Researcher: The target is a haloacid dehalogenase, and the binder is a 124-residue nanobody.

Target sequence: MTTPSSNWRPKAIIFDLLTALLDSWALWDASITSTGAEEAQIWRKRYLELTFGTGAYVPYEQLVHKAAQDVGLAESAPRTLLENWGKLQPWPEVVQVLEQLRLQGYRLGVVTNCSQRLGTIAAGIAGNFDAVVTAEESGFYKPSKQAYQAILTAMGVQAQDVLFVAGSPGDVEGATNASMKVVWHNKIGLPRKGQSVPLREATSLDDALLGFM

Starting design: QVQLVESGGGSVQAGGSLRLSCAASGSSLDIVSMAWFRQAPGKGREGVAVIGSNTYYLDAVKGRFTISQDNAKNTLYLQMNSLKPEDTAMYYCAALVMRRISGGGTGYTYRAYWGQGTQVTVSS

A model of the two together, with the target as the first chain:
Amino acid sequence: MTTPSSNWRPKAIIFDLLTALLDSWALWDASITSTGAEEAQIWRKRYLELTFGTGAYVPYEQLVHKAAQDVGLAESAPRTLLENWGKLQPWPEVVQVLEQLRLQGYRLGVVTNCSQRLGTIAAGIAGNFDAVVTAEESGFYKPSKQAYQAILTAMGVQAQDVLFVAGSPGDVEGATNASMKVVWHNKIGLPRKGQSVPLREATSLDDALLGFM
Amino acid sequence: QVQLVESGGGSVQAGGSLRLSCAASGSSLDIVSMAWFRQAPGKGREGVAVIGSNTYYLDAVKGRFTISQDNAKNTLYLQMNSLKPEDTAMYYCAALVMRRISGGGTGYTYRAYWGQGTQVTVSS
């Protein structure tokens, strides 16, 4: 698999939402009343394990609560997070980057491990997309192949014509196994997992998408 | 195409009320959810309320704002009571619309449509 060049240009770019485009982890941190930064990190790690490990859709909010319970957080933490979901914010460059990609003619889509109602809010905060598919709508959490097939079908594209922008290692594996080329916007420094190697891993969205804008 | 037109914004003193409306129009409206967002100058857009299979309210407006819809008229409402200066913002209506994808397979696209916004100003 070659590094992206002037010879290859995808028809569509599909994004993870809650990590790749949104600084959602800041809201998770703010939702814990204790001062333990490690507690938020453990909660977010458990949450990723649950959402990427569940397969068929189980209500997203239940998994957020279960992750908090599993790591010993009070119920106030997930309640506060979900009650303030509307205050999610994109990473600083995201709004500009998405606009530049649209001006370059890319179709933009999202596939996200989220409920319909929370995914509607999060996607609206991040930008305008040609398609948005949540785990509730597809019936499956990523990395299930059905989740990636749902967004490909919704956009009317084949996997080989897509660049996928991952936020977590679960999507690096999942999108690669779904035959998409993957770049990893790893702003928060999550460790690699699995066998798949993205075309590029970068700590800013601009750098992850270098050569495509 | 789906078109959303907001109305009902204006200026009001703190403690007052306003009712925002959002009229949705277009052929074949398969609206899955509708939402209100707001954006104050120099701040990011935030999600205020969503109506769909479940209702969401931002904590800061809970108990003061009520989202509702009239399906017969394809109109979304936001009743805003006990308004505060921090509620001052441009308010946007959004709709998530499901459309069937033609061309040999089954599937749906979910696309968000936005109104132009209506200004709400709350003076102390």
């Amino acid at each position: 698999m070659t590094t992206p060049s002037s010879n290859w240009r995808p028809k569509a770019i599909i994004f993870d939402l809650l990590t790749a485009l949104l600084d959602s982890w800041a809201l998770w941190d703010a939702s814990i009343t204790s001062t333990g930064a490690e507690e938020a990190q453990i909660w977010r790690k458990r949450y990723l394990e649950l959402t990427f490990g569940t397969g068929a859709y189980v209500p997203y909010e239940q998994l957020v609560h279960k992750a908090a319970q599993d790591v010993g957080l009070a119920e106030s933490a997930p309640r506060t997070l979900l009650e303030n979901w509307g205050k999610l914010q994109p990473w600083p460059e995201v709004v500009q980057v998405l606009e530049q990609l649209r001006l370059q003619g890319y179709r933009l889509g999202v596939v996200t491990n989220c409920s319909q109602r929370l995914g509607t809010i999060a996607a609206g905060i991040a930008g305008n997309f040609d398609a948005v598919v949540t785990a509730e709508e597809s019936g499956f959490y990523k990395p299930s192949k059905q989740a990636y097939q749902a967004i490909l079908t919704a956009m009317g594209v084949q996997a080989q014509d897509v660049l996928f922008v991952a936020g977590s290692p679960g999507d690096v594996e999942g999108a690669t196994n779904a035959s998409m080329k993957v770049v990893w916007h790893n702003k928060i420094g999550l460790p690699r997992k699995g066998q798949s190697v993205p075309l590029r891993e970068a700590t800013s969205l601009d750098d992850a998408l270098l050569g495509f804008m | 195409q789906v078109q959303l037109v907001e109305s009902g914004g204006g200026s009001v003193q703190a403690g007052g009320s306003l009712r925002l409306s959002c009229a949705a129009s277009g052929s074949s409206l398969d609206i899955v959810s509708m939402a209100w967002f707001r954006q104050a100058p120099g701040k990011g857009r935030e999600g205020v309320a969503v109506i769909g299979s479940n209702t969401y309210y931002l904590d800061a407006v809970k108990g003061r704002f009520t989202i509702s819809q009239d399906n017969a008229k394809n109109t979304l409402y936001l009743q805003m009571n006990s308004l505060k200066p921090e509620d001052t913002a441009m308010y946007y209506c959004a709709a998530l619309v499901m459309r069937r994808i033609s061309g040999g397979g089954t599937g749906y696209t979910y696309r968000a449509y936005w109104g132009q916004g209506t200004q709400v100003t709350v003076s102390s």

How does this design sit on the target?

Modeller: Every structure and binding effect I describe is computed, not measured. Numbering runs sequentially along each chain, with no antibody scheme.

The binder's CDR2 loop lies against target residues 83 to 87, where a helix runs into a loop. Binder Tyr56, Leu58 and Asp59 sit there, while framework Glu46 and Lys62 form salt bridges with target Lys87 and Glu83, respectively. Binder Phe37 and Val50 meet target Ile121 on another helix, and CDR3 reaches target Val132, Glu137, Thr153 and Ala154.

Researcher: Would a variant with p.Ser53Thr and p.Asp59Tyr bind more weakly than the start, or more strongly?

Modeller: More strongly, by prediction, so it becomes the parent sequence. Binder Asp59 puts a negative charge beside target Glu83. Tyr59 keeps the backbone hydrogen bond and close contact with that glutamate, plausibly without the repulsion, although binder Lys62 loses its salt bridge. Thr53 gives up the serine's faint contact with target Gln116, and binder Thr55 gains a backbone hydrogen bond to target Arg117. This step cannot separate the two swaps.

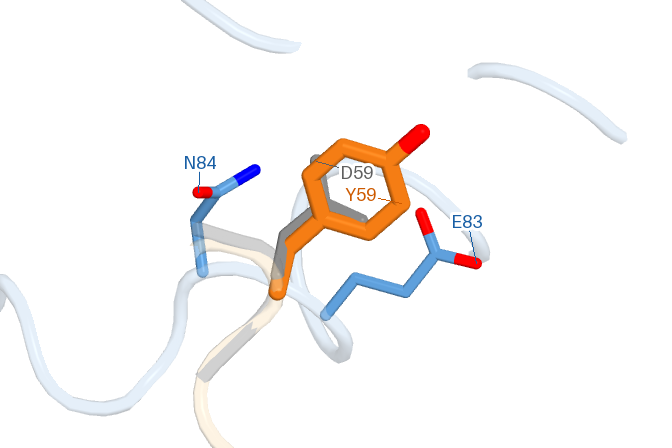
The p.Asp59Tyr swap, with the old side chain in gray, the new one in orange, and target Glu83 and Asn84 in blue. The close-ups each come from a single predicted structure, whose polar contacts are dashed; the text counts only contacts that most of the models share.

Researcher: Are p.Val32Thr and p.Tyr59Asp together likely to hurt the interaction?

Modeller: Yes, they are predicted to hurt it, and neither is kept. In CDR1, Thr32 rests more fully against target Gln116 than the valine does. Asp59, however, returns an acid to the neighbourhood of target Glu83. Repulsion is a reasonable suspect, even though binder Lys62 regains its salt bridge.

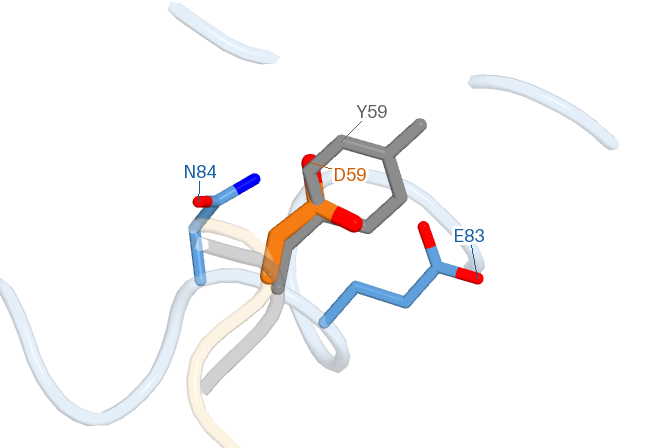
The p.Tyr59Asp swap beside target Glu83 and Asn84.

Researcher: What are p.Val32Ile and p.Leu58Ile likely to do to binding?

Modeller: Diminish it greatly, in the prediction, so the parent sequence stays. There, binder Leu58 nestles against target Asn84, Gly86 and Lys87, while Val32 only grazes target Gln116 and Glu137. The variant cannot be placed reliably, so its contacts are unknown. Isoleucine branches closer to the backbone than leucine and may fit that loop poorly, but either swap could be responsible.

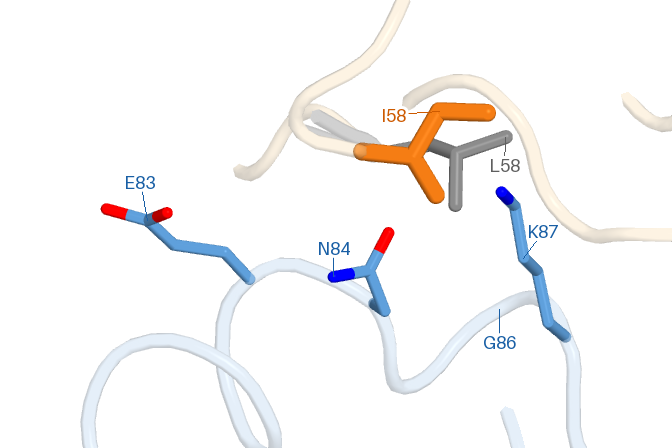
The p.Leu58Ile swap with target Glu83, Asn84, Gly86 and Lys87.

Researcher: Claim: p.Tyr59Ile with p.Ile101Asn makes a better binder than the parent sequence. Agree or disagree?

Modeller: Disagree; it is modelled to bind worse and is dropped. Ile59 preserves the contacts with target Glu83, but binder Tyr56 loses its hydrogen bond to that residue. In CDR3, Asn101 trades the isoleucine's contact with target Thr153 and Ala154 for a hydrogen bond to the Thr153 backbone, which may not repay the lost nonpolar surface.

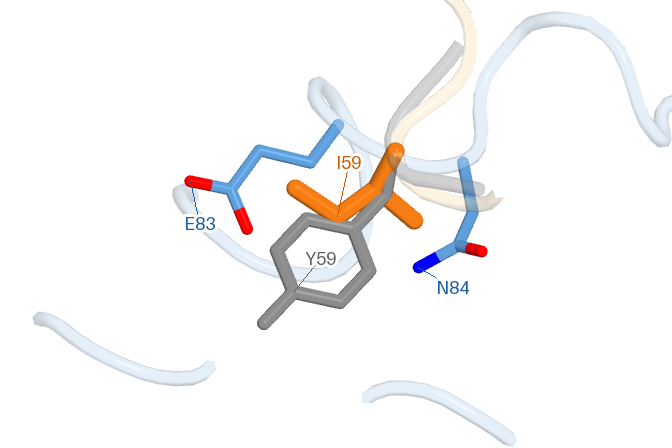
The p.Tyr59Ile swap next to target Glu83 and Asn84.

Researcher: Do p.Tyr56His and p.Gly107Asn compromise recognition of the target?

Modeller: Yes, predicted recognition suffers, so both are set aside. Binder Tyr56 hydrogen-bonds to the backbone of target Glu83, Trp85 and Gly86 and leans on Trp85 and Ile121. The shorter histidine instead engages target Leu82, Arg117 and Leu118. Asn107 adds contact with target Thr153, so losing the tyrosine's network seems the likelier cause.

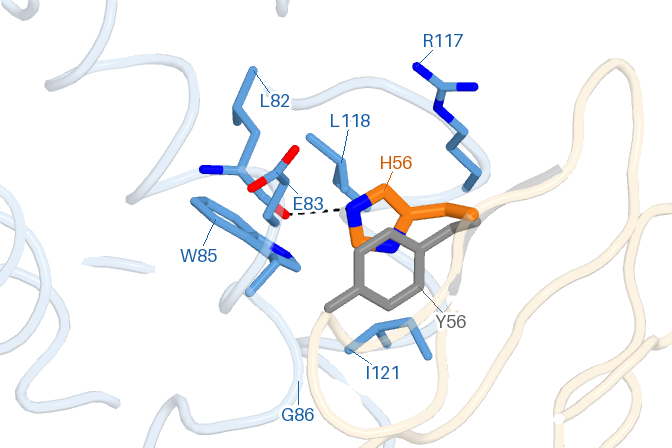
The p.Tyr56His swap among target Leu82, Glu83, Trp85, Gly86, Arg117, Leu118 and Ile121.

Researcher: Does a variant with p.Gly107Tyr and p.Tyr110Leu retain less affinity than the parent sequence?

Modeller: No, its predicted affinity is about the same, and the parent sequence stands. Tyr107 skims target Thr153, as the glycine does. Leu110 rests on target Val132 but lacks the tyrosine's backbone hydrogen bond to it and its contacts with target Val133 and Glu137. A new contact between binder Leu96 and target Thr120 may partly compensate.

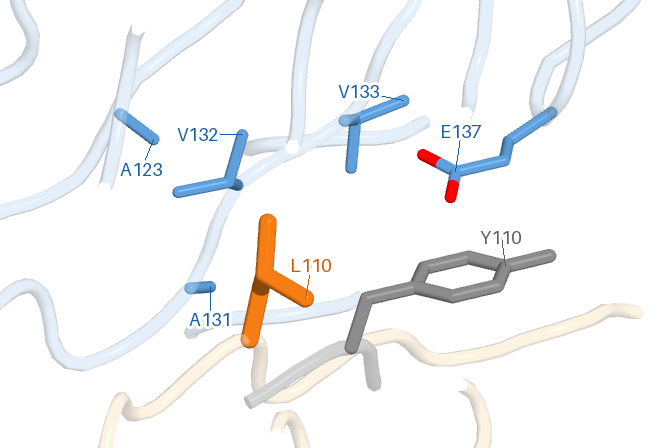
The p.Tyr110Leu swap with target Ala123, Ala131, Val132, Val133 and Glu137.

Researcher: Would p.Ser33Asp with p.Tyr108Trp make binding weaker or stronger?

Modeller: Much weaker, as computed, so neither is retained. Binder Ser33 hydrogen-bonds to target Thr120, whereas Asp33 only brushes it and Gln116, perhaps leaving a charge at the interface without a partner. Position 108 makes marginal contact with either ring. Binder Thr55 and Thr109 also lose their hydrogen bonds to target Arg117 and Ala154.

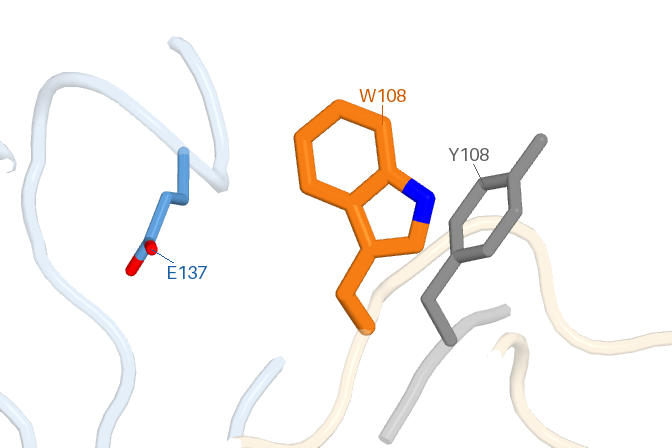
The p.Tyr108Trp swap with target Glu137.

Researcher: Is pairing p.Asn54Ile with p.Arg111Asn likely to hurt the interaction?

Modeller: Yes, it is expected to hurt badly, and the pair is discarded. Ile54 makes fuller contact with target Arg117, but neighbouring binder Thr55 loses its hydrogen bond to that arginine. Binder Arg111 lies against target Asp130, while Asn111 bonds to its backbone instead. Removing a positive charge beside that acid may contribute to the loss.

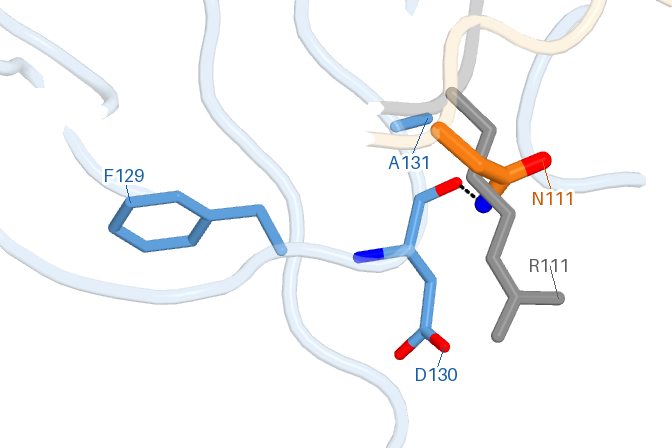
The p.Arg111Asn swap near target Phe129, Asp130 and Ala131.

Researcher: What should p.Leu58Val and p.Tyr108Trp do to binding?

Modeller: They are predicted to diminish it sharply, leaving the parent sequence in place. No dependable arrangement of the complex emerges. Valine may be too short to replace binder Leu58 against target Asn84, Gly86 and Lys87, but Trp108 also appears in an earlier large loss, so the blame is unresolved.

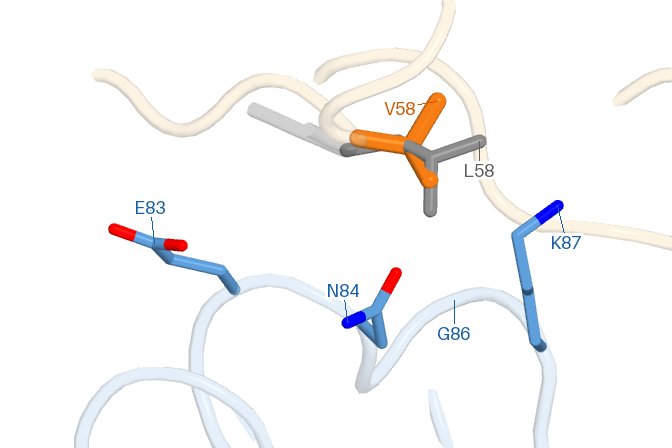
The p.Leu58Val swap with target Glu83, Asn84, Gly86 and Lys87.

Researcher: Claim: p.Gly107Asp alone improves on the parent sequence. Agree or disagree?

Modeller: Disagree; predicted binding is about equal, and the swap is not adopted. Asp107 settles against target Thr153, which the glycine hardly reaches, and binder Trp114 gains a hydrogen bond to target Asn128. Extra contact here apparently brings little net benefit.

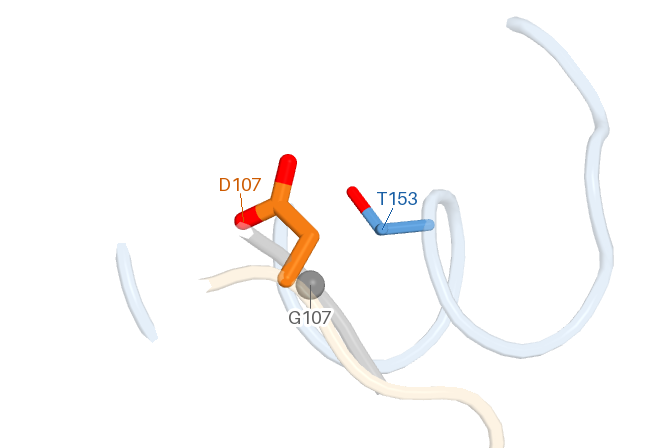
The p.Gly107Asp swap beside target Thr153.

Researcher: Does p.Thr53His compromise recognition?

Modeller: No, modelled recognition is essentially unaffected, and Thr53 stays. The threonine has no lasting contact, and the histidine only grazes target Gln116. This binder position seems tolerant because it is peripheral.

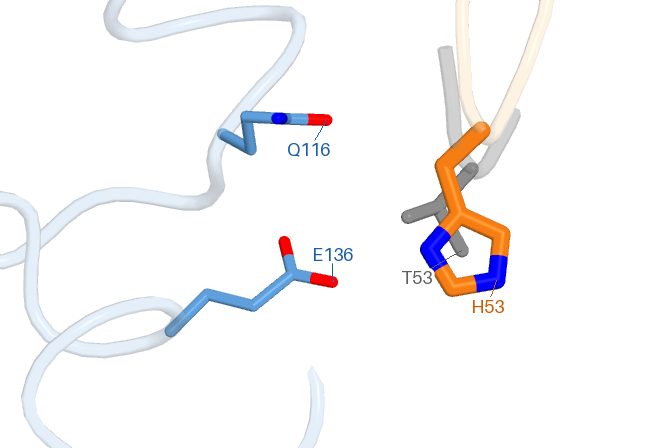
The p.Thr53His swap with target Gln116 and Glu136.

Researcher: Does a variant with p.Met98Arg and p.Thr106Val retain less affinity?

Modeller: No, it is predicted to hold more, and it becomes the parent sequence. The contacts do not explain why. Neither methionine nor arginine at binder position 98 steadily engages the target, and Val106 gains just a glancing contact with target Thr153. Binder Arg45 and Thr109 even lose hydrogen bonds. Neither CDR3 swap can be credited alone.

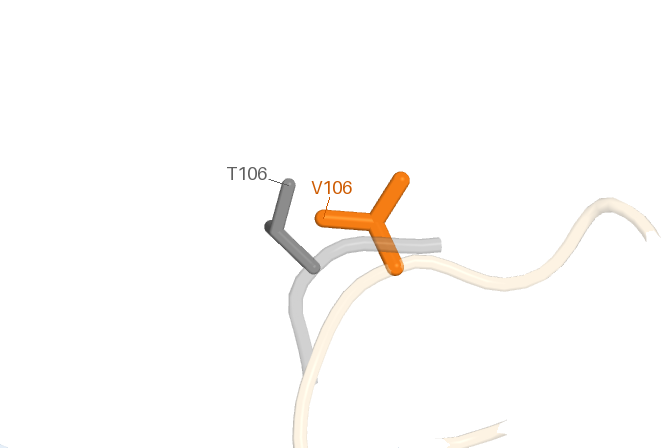
The p.Thr106Val swap, with no target residue close enough to draw.

Researcher: Would p.Leu58Thr with p.Val106Gln bind more weakly than this parent sequence, or more strongly?

Modeller: Far more weakly, by prediction, so both are rejected. The variant has no trustworthy placement from which to read contacts. Threonine is smaller and more polar than binder Leu58 and, like isoleucine and valine, branches at the beta carbon. The shared result suggests that the target loop around Gly86 suits leucine's shape, although each replacement comes with a second swap.

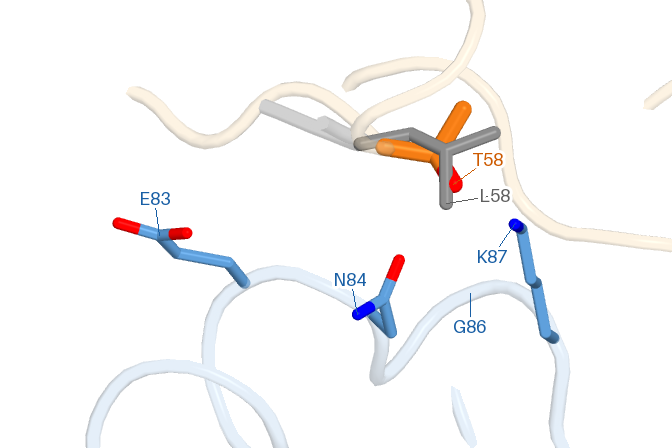
The p.Leu58Thr swap with target Glu83, Asn84, Gly86 and Lys87.

Researcher: Is p.Tyr59Asp by itself likely to hurt the interaction?

Modeller: Yes, it lowers predicted binding, so Tyr59 remains. This step isolates the position. Asp59 keeps the backbone hydrogen bond to target Glu83 but brings like charges together, and binder Tyr56 loses its bond to that glutamate. A new salt bridge from binder Arg111 to target Asp130 seems insufficient to offset this. The result supports the repulsion reading, though losing the ring may matter too.

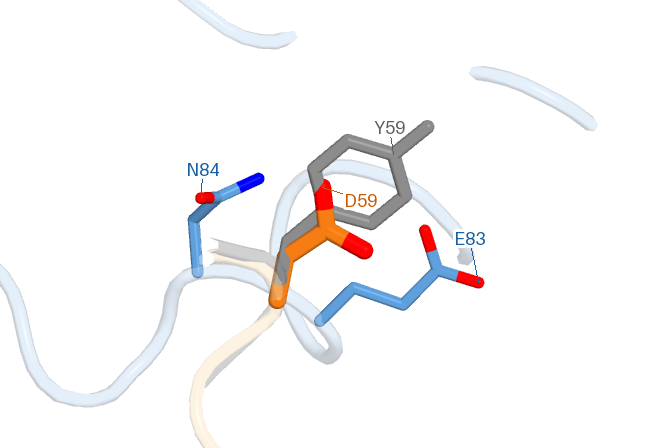
The p.Tyr59Asp swap alongside target Glu83 and Asn84.

Researcher: What is p.Tyr108Arg likely to do to binding?

Modeller: Diminish it, according to the prediction, so the tyrosine is kept. Both side chains only skim target Thr153 and Ala154, which offers no local explanation. Binder Ser33 and Asn54 lose contact with target Gln116 and Arg117, so the effect may be indirect.

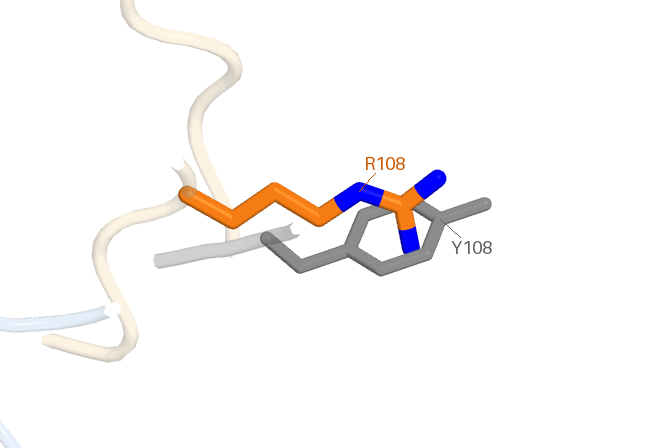
The p.Tyr108Arg swap, with no target residue near enough to show.

Researcher: Claim: p.Ala112Leu gives a better binder than the parent sequence. Agree or disagree?

Modeller: Agree; it is computed to bind better and is carried forward. Binder Ala112 lightly touches target Asn128 and Phe129, whereas the longer leucine just reaches Thr120 and Gly124 on the target helix. Binder Arg111 gains a salt bridge with target Asp130, and binder Thr109 regains its hydrogen bond to target Ala154, although binder Ser33 loses its bond to target Thr120. The leucine may help by repositioning CDR3.

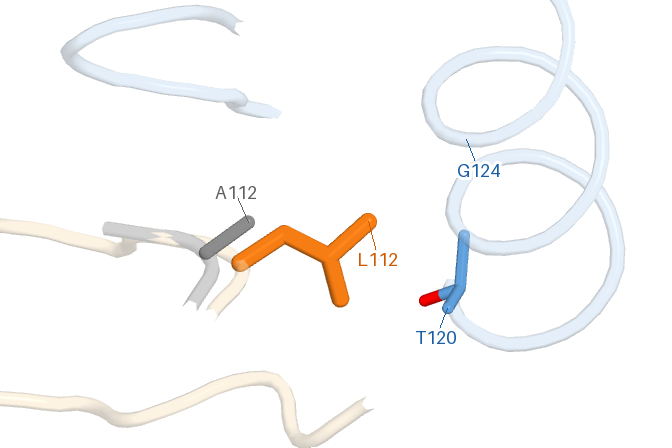
The p.Ala112Leu swap near target Thr120 and Gly124.

Researcher: Which design is best overall?

Modeller: The one carrying p.Ser53Thr, p.Asp59Tyr, p.Met98Arg, p.Thr106Val and p.Ala112Leu. It is predicted to bind far better than the start, with a confidently modelled interface.

Final design: QVQLVESGGGSVQAGGSLRLSCAASGSSLDIVSMAWFRQAPGKGREGVAVIGTNTYYLYAVKGRFTISQDNAKNTLYLQMNSLKPEDTAMYYCAALVRRRISGGGVGYTYRLYWGQGTQVTVSS

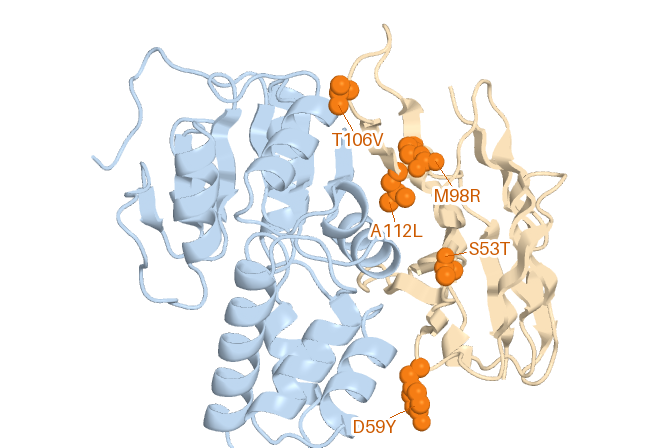
The whole final complex, with the target in pale blue, the binder in pale orange, and side chains that differ from the start as orange spheres.

Researcher: What does this target want from a binder?

Modeller: The predictions favor a CDR2 fitted to target residues 83 to 87: tyrosine at binder position 56 to hydrogen-bond to the backbone, leucine at 58 to lie against the loop, and uncharged tyrosine at 59 beside target Glu83. Around these, binder Phe37 and Val50 cover target Ile121, and binder Glu46 pairs with target Lys87, though no swap tests them.

In CDR3 they favor Leu112, Tyr108 and the Arg98 and Val106 pair. Less directly, they support nonpolar Ile101 against target Thr153 and positive Arg111 beside target Asp130. Binder positions 53 and 107 look tolerant.

They disfavor aspartate at binder position 59 and arginine at 108, each shown by a single swap. On the weaker evidence of paired swaps, they also argue against aspartate at 33, histidine at 56, tryptophan at 108 and, most consistently, a beta-branched side chain at 58.